Design review: a helical minibinder against a Treponema PIN domain

One leucine in a loop of the target was touched by more of the starting binder than any other target residue, and much of this review concerns what surrounded it. The target was a PIN domain-containing protein from Treponema; the binder was a 70-residue minibinder. Structures and outcomes alike were computed, not measured, so experiments might show different effects.

Target sequence: MNGNILDTNIIIHILKGDSIVAGEAKKAGLIYIPVIVLGELMFGAEKSNLKQSNKEKYLRFCLSYPLLDVTRDVAQKYGKLKNILQTNGDILPENDIWISAIAITNEMTIITKDKHFERIPDLRIIKL

Starting binder sequence: MKKLSEEEINELRKDRESPKLSAEDFFKAFFGTYLFAGGDPDEAYELMEQLARELGLSSDPIDAIKRLFS

Backbone model:
């Protein structure tokens, strides 16, 4: 296994002190953050009543780990995944398709609470 | 002082051997993960130095991490 990525909701749970979620993430191994996940956290901070405080908190957490970018290889994987999902009639949020493309391209496991990632072929998942 | 076991080094060697990650990214992932687990930064530096020796990696990224987080 080449490492683990955290989805947005897992990071929120960890930062709110969810010891069960934090404990499971600690057991999984090395942590990496997709740039799409950081983008979702930044949007959440912009919507919040404590914009600056939340932005600083989320940046401090995420920038302690390598940030995984949308590369050419990720974009090619995204196109293949989206075509497969449309052909199967599966509807997923666009960001989850991008996050999954990053995970597959980097041969990483996603740690998540969301069952919809199970619809994505070849994705390794730790479901909490 | 704190040291990684042979089993832990072997698991981390698998993570390092990914062709898509730099040594800098590998050490950053280790440092962030160790602190997340409640680890001490000074211990993390010592463990990363051990990893550099065991895996034949430059210690330059460890020095960079120290500058950012000290």
């Amino acid at each position: 296994m080449n490492g683990n990525i955290l989805d947005t909701n897992i990071i929120i749970h960890i930062l709110k002190g969810d010891s069960i979620v934090a404990g499971e993430a600690k057991k999984a191994g090395l942590i990496y953050i997709p740039v799409i996940v950081l983008g979702e956290l930044m949007f959440g901070a912009e919507k919040s009543n404590l914009k600056q405080s939340n932005k600083e908190k989320y940046l401090r957490f995420c920038l302690s780990y390598p940030l995984l970018d949308v590369t050419r290889d990720v974009a090619q994987k995204y196109g293949k995944l989206k075509n497969i999902l449309q052909t199967n009639g599966d509807i997923l949020p666009e960001n989850d398709i991008w996050i999954s493309a990053i995970a597959i391209t980097n041969e990483m496991t996603i740690i998540t609470k969301d069952k919809h990632f199970e619809r994505i072929p070849d994705l390794r998942i730790i479901k909490l | 002082m704190k040291k990684l076991s042979e089993e832990e080094i072997n698991e981390l060697r698998k993570d390092r051997e990914s062709p898509k990650l730099s040594a800098e990214d590998f050490f950053k992932a280790f440092f962030g993960t160790y602190l997340f687990a409640g680890g001490d930064p000074d211990e993390a530096y010592e463990l990363m130095e051990q990893l550099a020796r065991e895996l034949g990696l430059s210690s330059d990224p460890i020095d960079a991490i120290k500058r950012l987080f000290s």

The leucine was target Leu30. In the starting model, binder residues Leu12 and Asp15 on helix 1 and Phe26, Ala29, Phe30 and Thr33 on helix 2 all lay against it. Further along helix 2, Phe36 entered a mostly greasy pocket formed by target Ile14, Ala22, Ala25, Ile31 and Phe61, with Lys26 at its side. Lys28 reached the target's 63–66 stretch, and the loop between the helices ran past target Asn2, Tyr32 and Thr105. Each mutant below was built on the incumbent, the best design up to that point, and replaced it only if predicted to be better.

1. Swapped into the incumbent, the Leu21Val/Ala23Pro edit was predicted to boost binding, and it was carried forward. Position 21 sat in the loop, where valine touched target Tyr32 just as leucine had. Position 23, at the start of helix 2, had no steady target contact before or after. Asp15 lost its touch on Leu30, and Phe36 lost Phe61. The contacts therefore did not explain the gain, and neither edit could be credited alone.

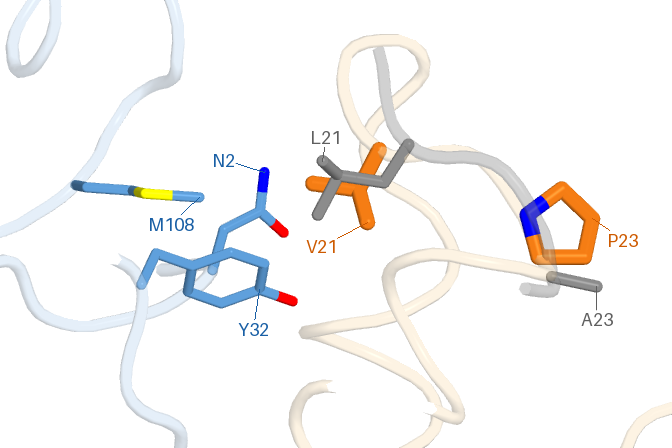
Close-up of Leu21Val/Ala23Pro, with the old side chains in gray, the new ones in orange and target residues Asn2, Tyr32 and Met108 in blue. Each close-up shows one of several predicted models, with close polar atoms joined by dashes; only those that persist from model to model count as bonds in the text.

2. Phe36Leu yielded a mutant predicted to grip the target less firmly than the incumbent, which stayed in place. On helix 2, Phe36 had filled the pocket of target Ile14, Ala22, Ala25, Lys26 and Ile31. The model could not settle on a position for Leu36. Leucine is smaller and has no aromatic ring, so it probably filled the space less well.

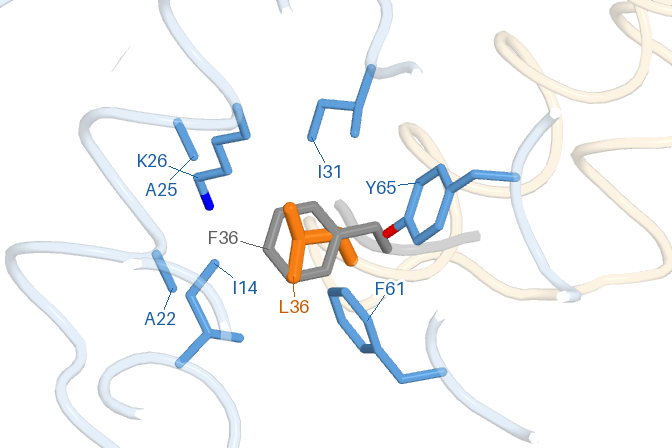
Close-up of Phe36Leu beside target residues Ile14, Ala22, Ala25, Lys26, Ile31, Phe61 and Tyr65.

3. With Phe36Met in the binder, the complex was predicted to be less stable, and the edit was dropped. Met36 still touched target Ile14, Ala25 and Lys26 and added Phe61, but it gave up Ala22 and Ile31. Elsewhere, Lys28 gained Ser64 while Thr33 lost Leu30. Methionine is greasy but lacks a ring, which may be why keeping part of the pocket was not enough.

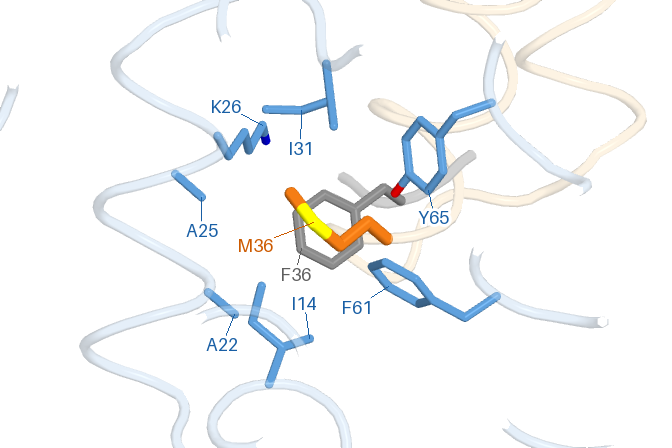
Close-up of Phe36Met beside target residues Ile14, Ala22, Ala25, Lys26, Ile31, Phe61 and Tyr65.

4. Swapped into the incumbent, the Phe30Leu edit was predicted to impair binding badly, and the incumbent stood. Phe30, on helix 2, had lain against target Leu30. Its replacement had no reliable position in the model. Both side chains are nonpolar, so the likely loss was the broad aromatic face that phenylalanine had offered to the target's leucine.

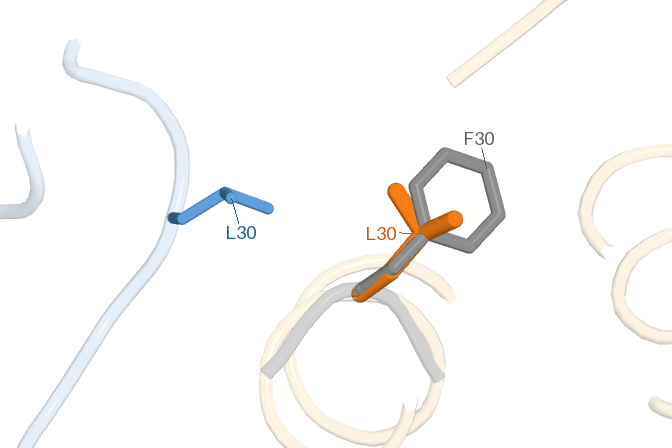
Close-up of Phe30Leu beside target residue Leu30.

5. Phe26Leu yielded a mutant predicted to grip the target less firmly than the incumbent, and it was not kept. Phe26 sat one helical turn before Phe30 and also rested on target Leu30. Leu26 was left without a dependable placement. As an inference, the smaller, ringless side chain covered the target's leucine less well.

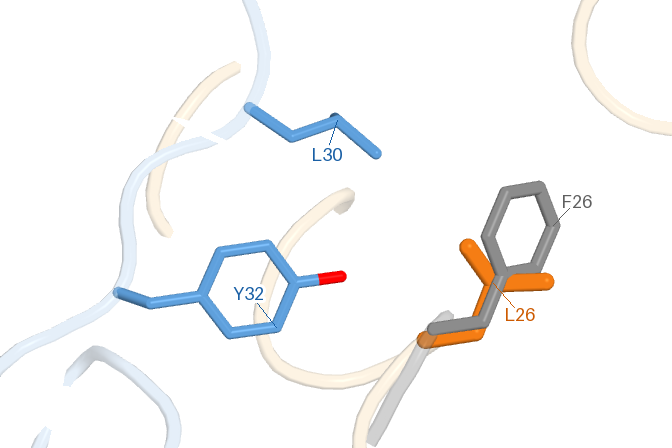
Close-up of Phe26Leu beside target residues Leu30 and Tyr32.

6. With Leu12Ile/Phe36Ile in the binder, the complex was predicted to be far less stable, so the incumbent remained. Leu12, on helix 1, had touched target Leu30; Phe36 had occupied the pocket around Ile14, Ala22, Ala25, Lys26 and Ile31. Neither isoleucine was placed with confidence. Losing the ring at position 36 probably hurt, but the two edits came together and their shares could not be separated.

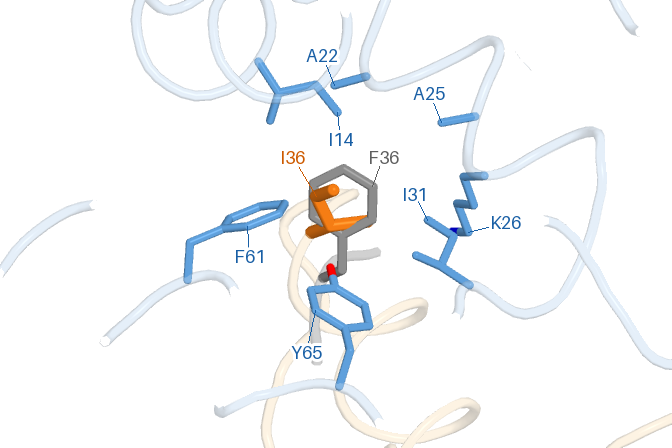
Close-up of the Phe36Ile part of the double edit, beside target residues Ile14, Ala22, Ala25, Lys26, Ile31, Phe61 and Tyr65.

7. Swapped into the incumbent, the Ser18Leu/Lys28Leu edit was predicted to impair binding severely, and it was rejected. Loop residue Ser18 had hydrogen-bonded to target Asn2. On helix 2, the Lys28 side chain had hydrogen-bonded to the backbone of target Leu63 and lain along Tyr65 and Pro66. Both leucines were poorly resolved in the model. A leucine side chain cannot hydrogen-bond, which probably contributed, though the blame could not be divided between the two sites.

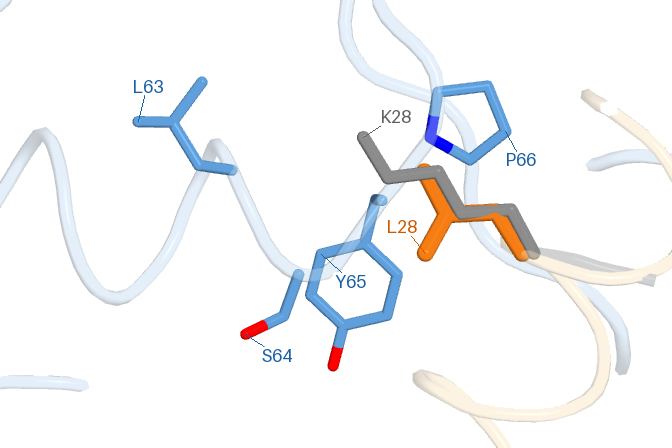
Close-up of the Lys28Leu part of the double edit, beside target residues Leu63, Ser64, Tyr65 and Pro66.

8. Leu12Gln yielded a mutant predicted to grip the target less firmly than the incumbent, which was retained. Leu12, on helix 1, had rested against target Leu30, a greasy side chain on a greasy side chain. Gln12 took up no clear position. Its polar end was probably a poor match for the target's leucine.

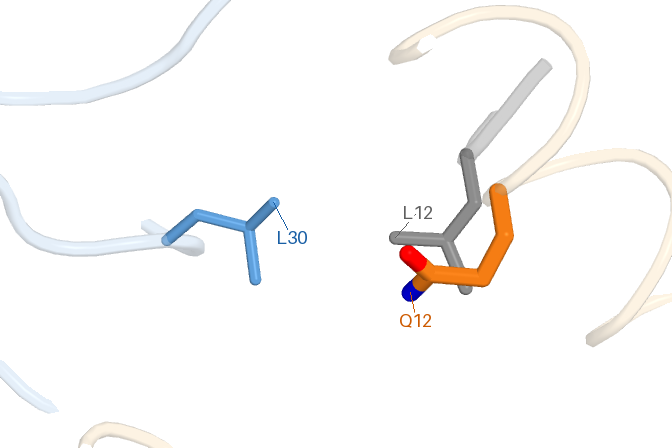
Close-up of Leu12Gln beside target residue Leu30.

9. With Phe36Tyr in the binder, the complex was predicted to be less stable, and the edit went no further. Phe36 had been in contact with target Ile14, Ala22, Ala25, Lys26 and Ile31; where Tyr36 would sit remained uncertain. Tyrosine keeps the ring but adds a polar hydroxyl, which probably suited this mostly nonpolar pocket less well.

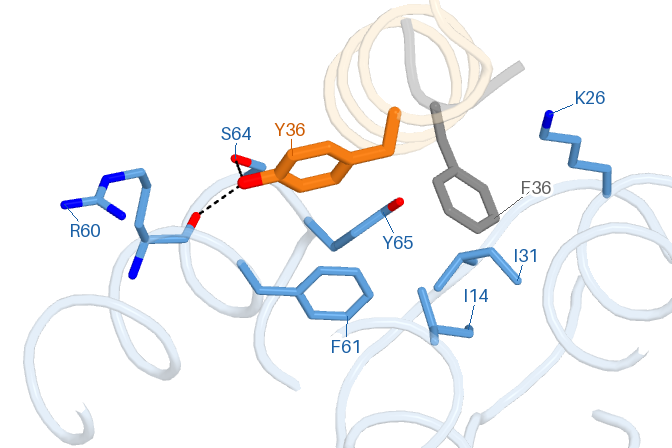
Close-up of Phe36Tyr beside target residues Ile14, Lys26, Ile31, Arg60, Phe61, Ser64 and Tyr65.

10. Swapped into the incumbent, the Lys28Arg edit was predicted to impair binding, and the incumbent was unchanged. From helix 2, Lys28 had hydrogen-bonded to the backbone of target Leu63 and touched Tyr65 and Pro66. Arg28 was not modelled in any firm position. Arginine keeps the positive charge but carries a bulkier head group, so size may have mattered here as well as charge.

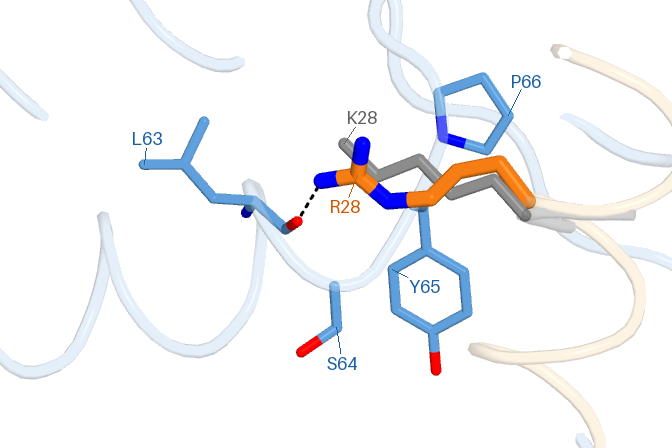
Close-up of Lys28Arg beside target residues Leu63, Ser64, Tyr65 and Pro66.

11. Lys20Arg/Phe36Leu yielded a mutant predicted to grip the target less firmly than the incumbent, and neither edit was adopted. Lys20, in the loop, had touched target Asn106, and Phe36 had filled its usual pocket. Both new side chains lacked a trustworthy placement. Phe36Leu had already been predicted to weaken binding by itself, so it could account for the loss; the effect of Arg20 stayed unknown.

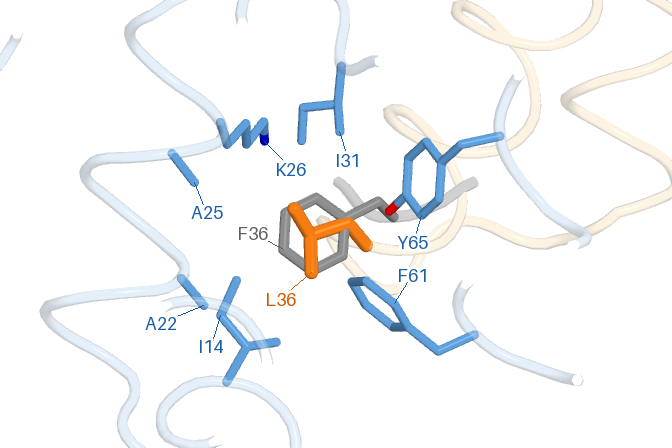
Close-up of the Phe36Leu part of the double edit, beside target residues Ile14, Ala22, Ala25, Lys26, Ile31, Phe61 and Tyr65.

12. With Lys20Ala in the binder, the complex was predicted to be about as stable as before, so the incumbent was kept. Lys20 had lain against target Asn106, which Ala20 only grazed. Meanwhile Asp15 touched Leu30, and Ser18 hydrogen-bonded to the backbone of Asn106. These new contacts may have made up for the shortened side chain.

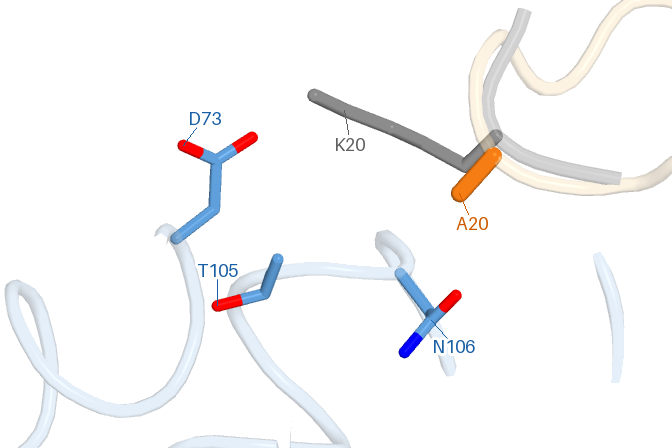
Close-up of Lys20Ala beside target residues Asp73, Thr105 and Asn106.

13. Swapped into the incumbent, the Lys20Glu/Ala29Ser edit was predicted to impair binding, and it was set aside. Lys20 had touched target Asn106 from the loop; Ala29, on helix 2, had nestled against Leu30, Tyr32 and Pro66. Neither replacement was located with assurance. Serine's hydroxyl may have fitted poorly beside Leu30 and Pro66, but the reversed charge at position 20 was an equally open explanation.

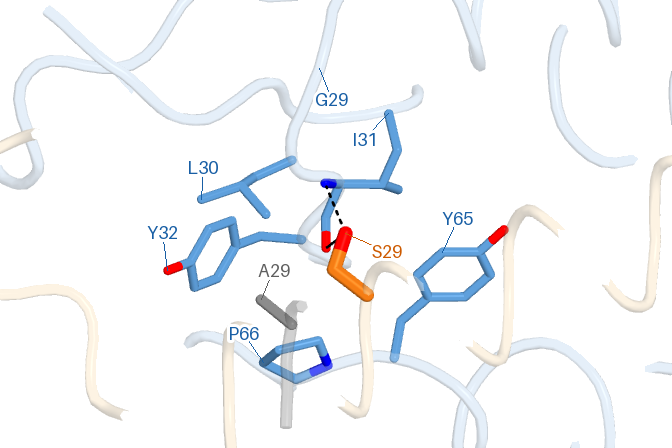
Close-up of the Ala29Ser part of the double edit, beside target residues Gly29, Leu30, Ile31, Tyr32, Tyr65 and Pro66.

14. Val21Leu yielded a mutant predicted to grip the target much less firmly than the incumbent, which held its place. This restored the starting design's leucine in the loop while Pro23 remained. Val21 had touched target Tyr32, whereas Leu21 had no assured position. The longer side chain was probably harder to accommodate. With Pro23 present, then, valine was clearly favored over leucine.

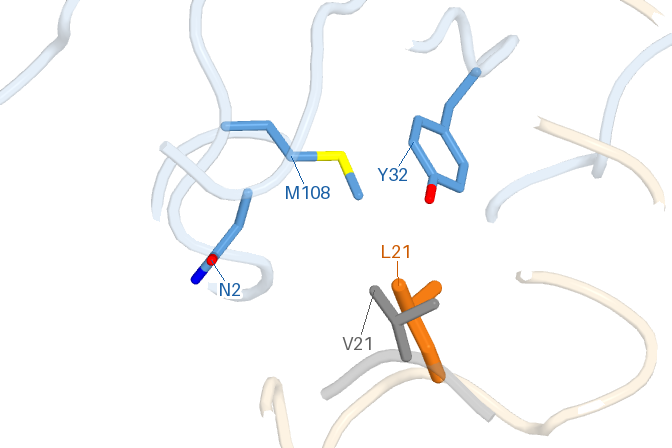
Close-up of Val21Leu beside target residues Asn2, Tyr32 and Met108.

15. With Ala37Lys in the binder, the complex was predicted to be far more stable, and the mutant became the incumbent. Ala37, late in helix 2, had only touched target Lys26. Lys37 kept that contact and its side chain hydrogen-bonded to the backbone of Ala28. Thr33 gained Ile31, while Phe36 lost Ala22. The new hydrogen bond probably outweighed any repulsion between the two lysines.

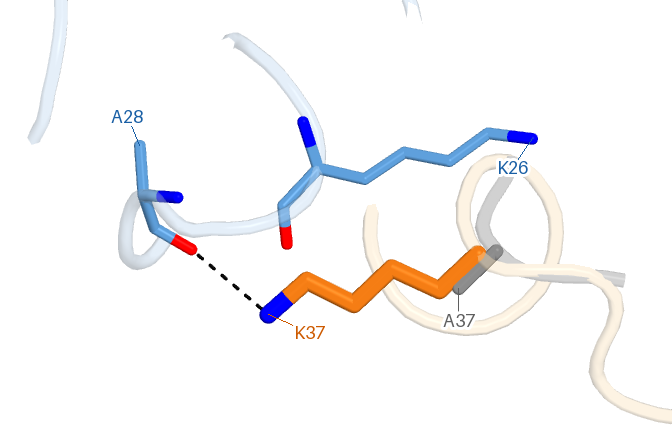
Close-up of Ala37Lys beside target residues Lys26 and Ala28.

16. Swapped into the incumbent, the Asp15His edit was predicted to leave binding about the same, and it was not carried forward. Asp15, on helix 1, had touched target Asn2. His15 instead met Leu30 and Tyr32 and hydrogen-bonded to Tyr32, while Glu11 hydrogen-bonded to the backbone of Met1. Against that, Lys20 lost its contact and salt bridge with Glu107. Gains and losses may have cancelled.

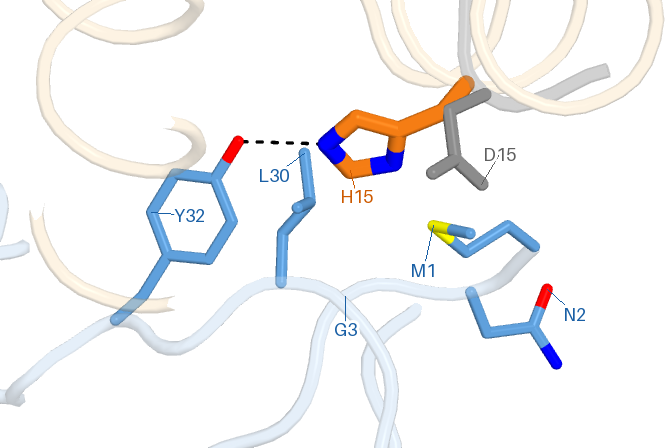
Close-up of Asp15His beside target residues Met1, Asn2, Gly3, Leu30 and Tyr32.

17. Lys20Thr yielded a mutant predicted to grip the target more firmly than the incumbent, and it took over that role. Lys20 had touched target Asn106 and Glu107 and formed a salt bridge with Glu107. Thr20 gave up the salt bridge but still touched both residues, and its side chain hydrogen-bonded to the backbone of Asn106. Leu12 lost Leu30. A short, polar side chain probably suited this close contact better than a long, charged one.

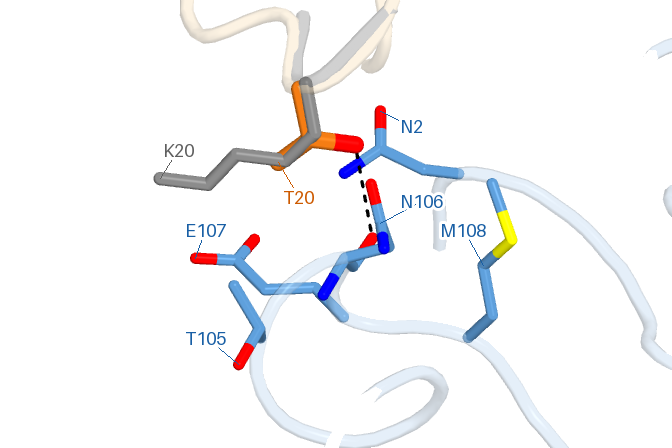
Close-up of Lys20Thr beside target residues Asn2, Thr105, Asn106, Glu107 and Met108.

18. With Asp15His in the binder, now alongside Thr20, the complex was predicted to be less stable, and the incumbent stayed. Asp15 had touched target Met1. His15 again met Leu30 and Tyr32 and hydrogen-bonded to Tyr32; Glu11 gained Met1 and Leu12 gained Leu30. But Thr20 exchanged its hydrogen bond to the Asn106 backbone for one to that residue's side chain, and no longer lay against Asn106 or Glu107. That disturbance probably outweighed the gains.

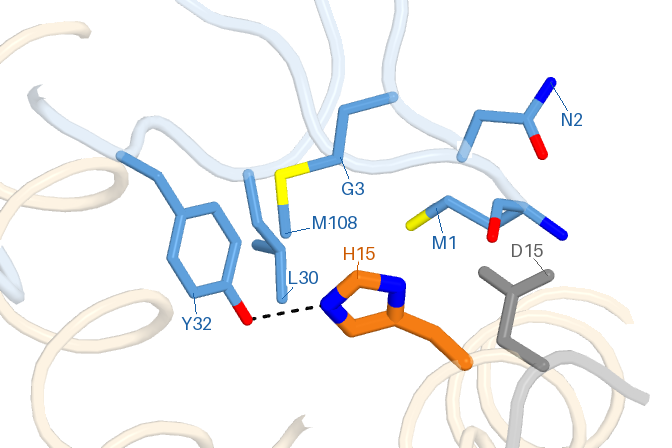
Close-up of Asp15His in the Thr20 background, beside target residues Met1, Asn2, Gly3, Leu30, Tyr32 and Met108.

19. Swapped into the incumbent, the Pro19Ser edit was predicted to impair binding greatly, and it was discarded. In the loop, both Pro19 and Ser19 merely brushed target Asn2. Around them, Leu12 gained Leu30 and Ser18 gained hydrogen bonds to Asn2, yet Thr20 lost its hydrogen bond to the Asn106 backbone and its contacts with Asn106 and Glu107. Proline's rigidity may have helped hold the loop in place.

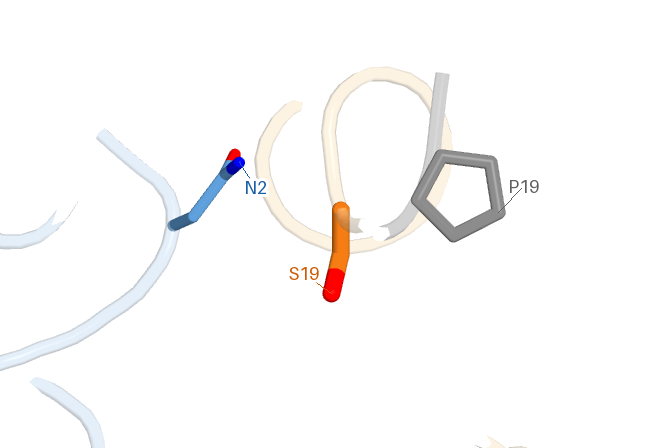
Close-up of Pro19Ser beside target residue Asn2.

The overall best was the mutant carrying Leu21Val, Ala23Pro, Ala37Lys and Lys20Thr, predicted to bind far better than the starting design.

Final binder sequence: MKKLSEEEINELRKDRESPTVSPEDFFKAFFGTYLFKGGDPDEAYELMEQLARELGLSSDPIDAIKRLFS

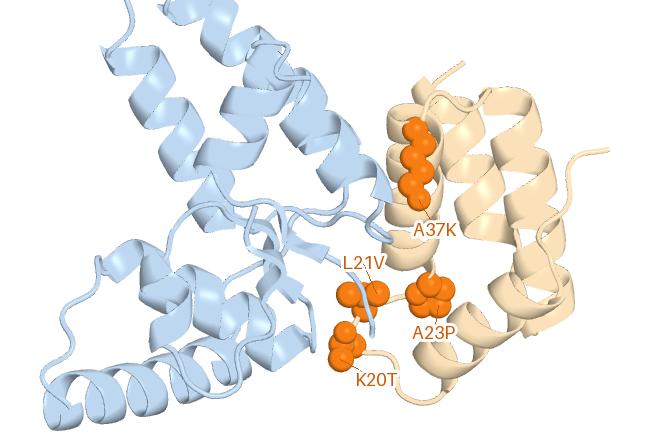
The whole final complex, with the target in pale blue, the binder in pale orange and the side chains that differ from the start as orange spheres.

What this target wanted, as far as the predictions go, was a greasy, aromatic helix 2 with a few well-placed polar contacts at its edges. They favored phenylalanine at binder positions 26 and 30, against target Leu30, and at 36, in the pocket around Ile14, Ala25 and Ile31. Leucine was worse at all three, and methionine and tyrosine were also worse at 36. Lysine was favored at 28, where arginine lost ground, and at 37, where it could hydrogen-bond to the backbone of Ala28.

In the loop, the predictions favored a short, polar threonine at 20, facing Asn106 and Glu107; alanine there merely matched lysine. They favored valine over leucine at 21 when Pro23 was present, and proline over serine at 19. The separate value of Pro23 was never isolated. On helix 1, glutamine at 12 looked unwise, although Leu12 no longer touched the target in the final model, and histidine at 15 brought no gain in either background. Ala29 is best left alone until serine is tested there by itself. Above all, the predictions warn against trading the aromatic residues for smaller greasy ones, and against judging a loop edit only by the contacts it adds.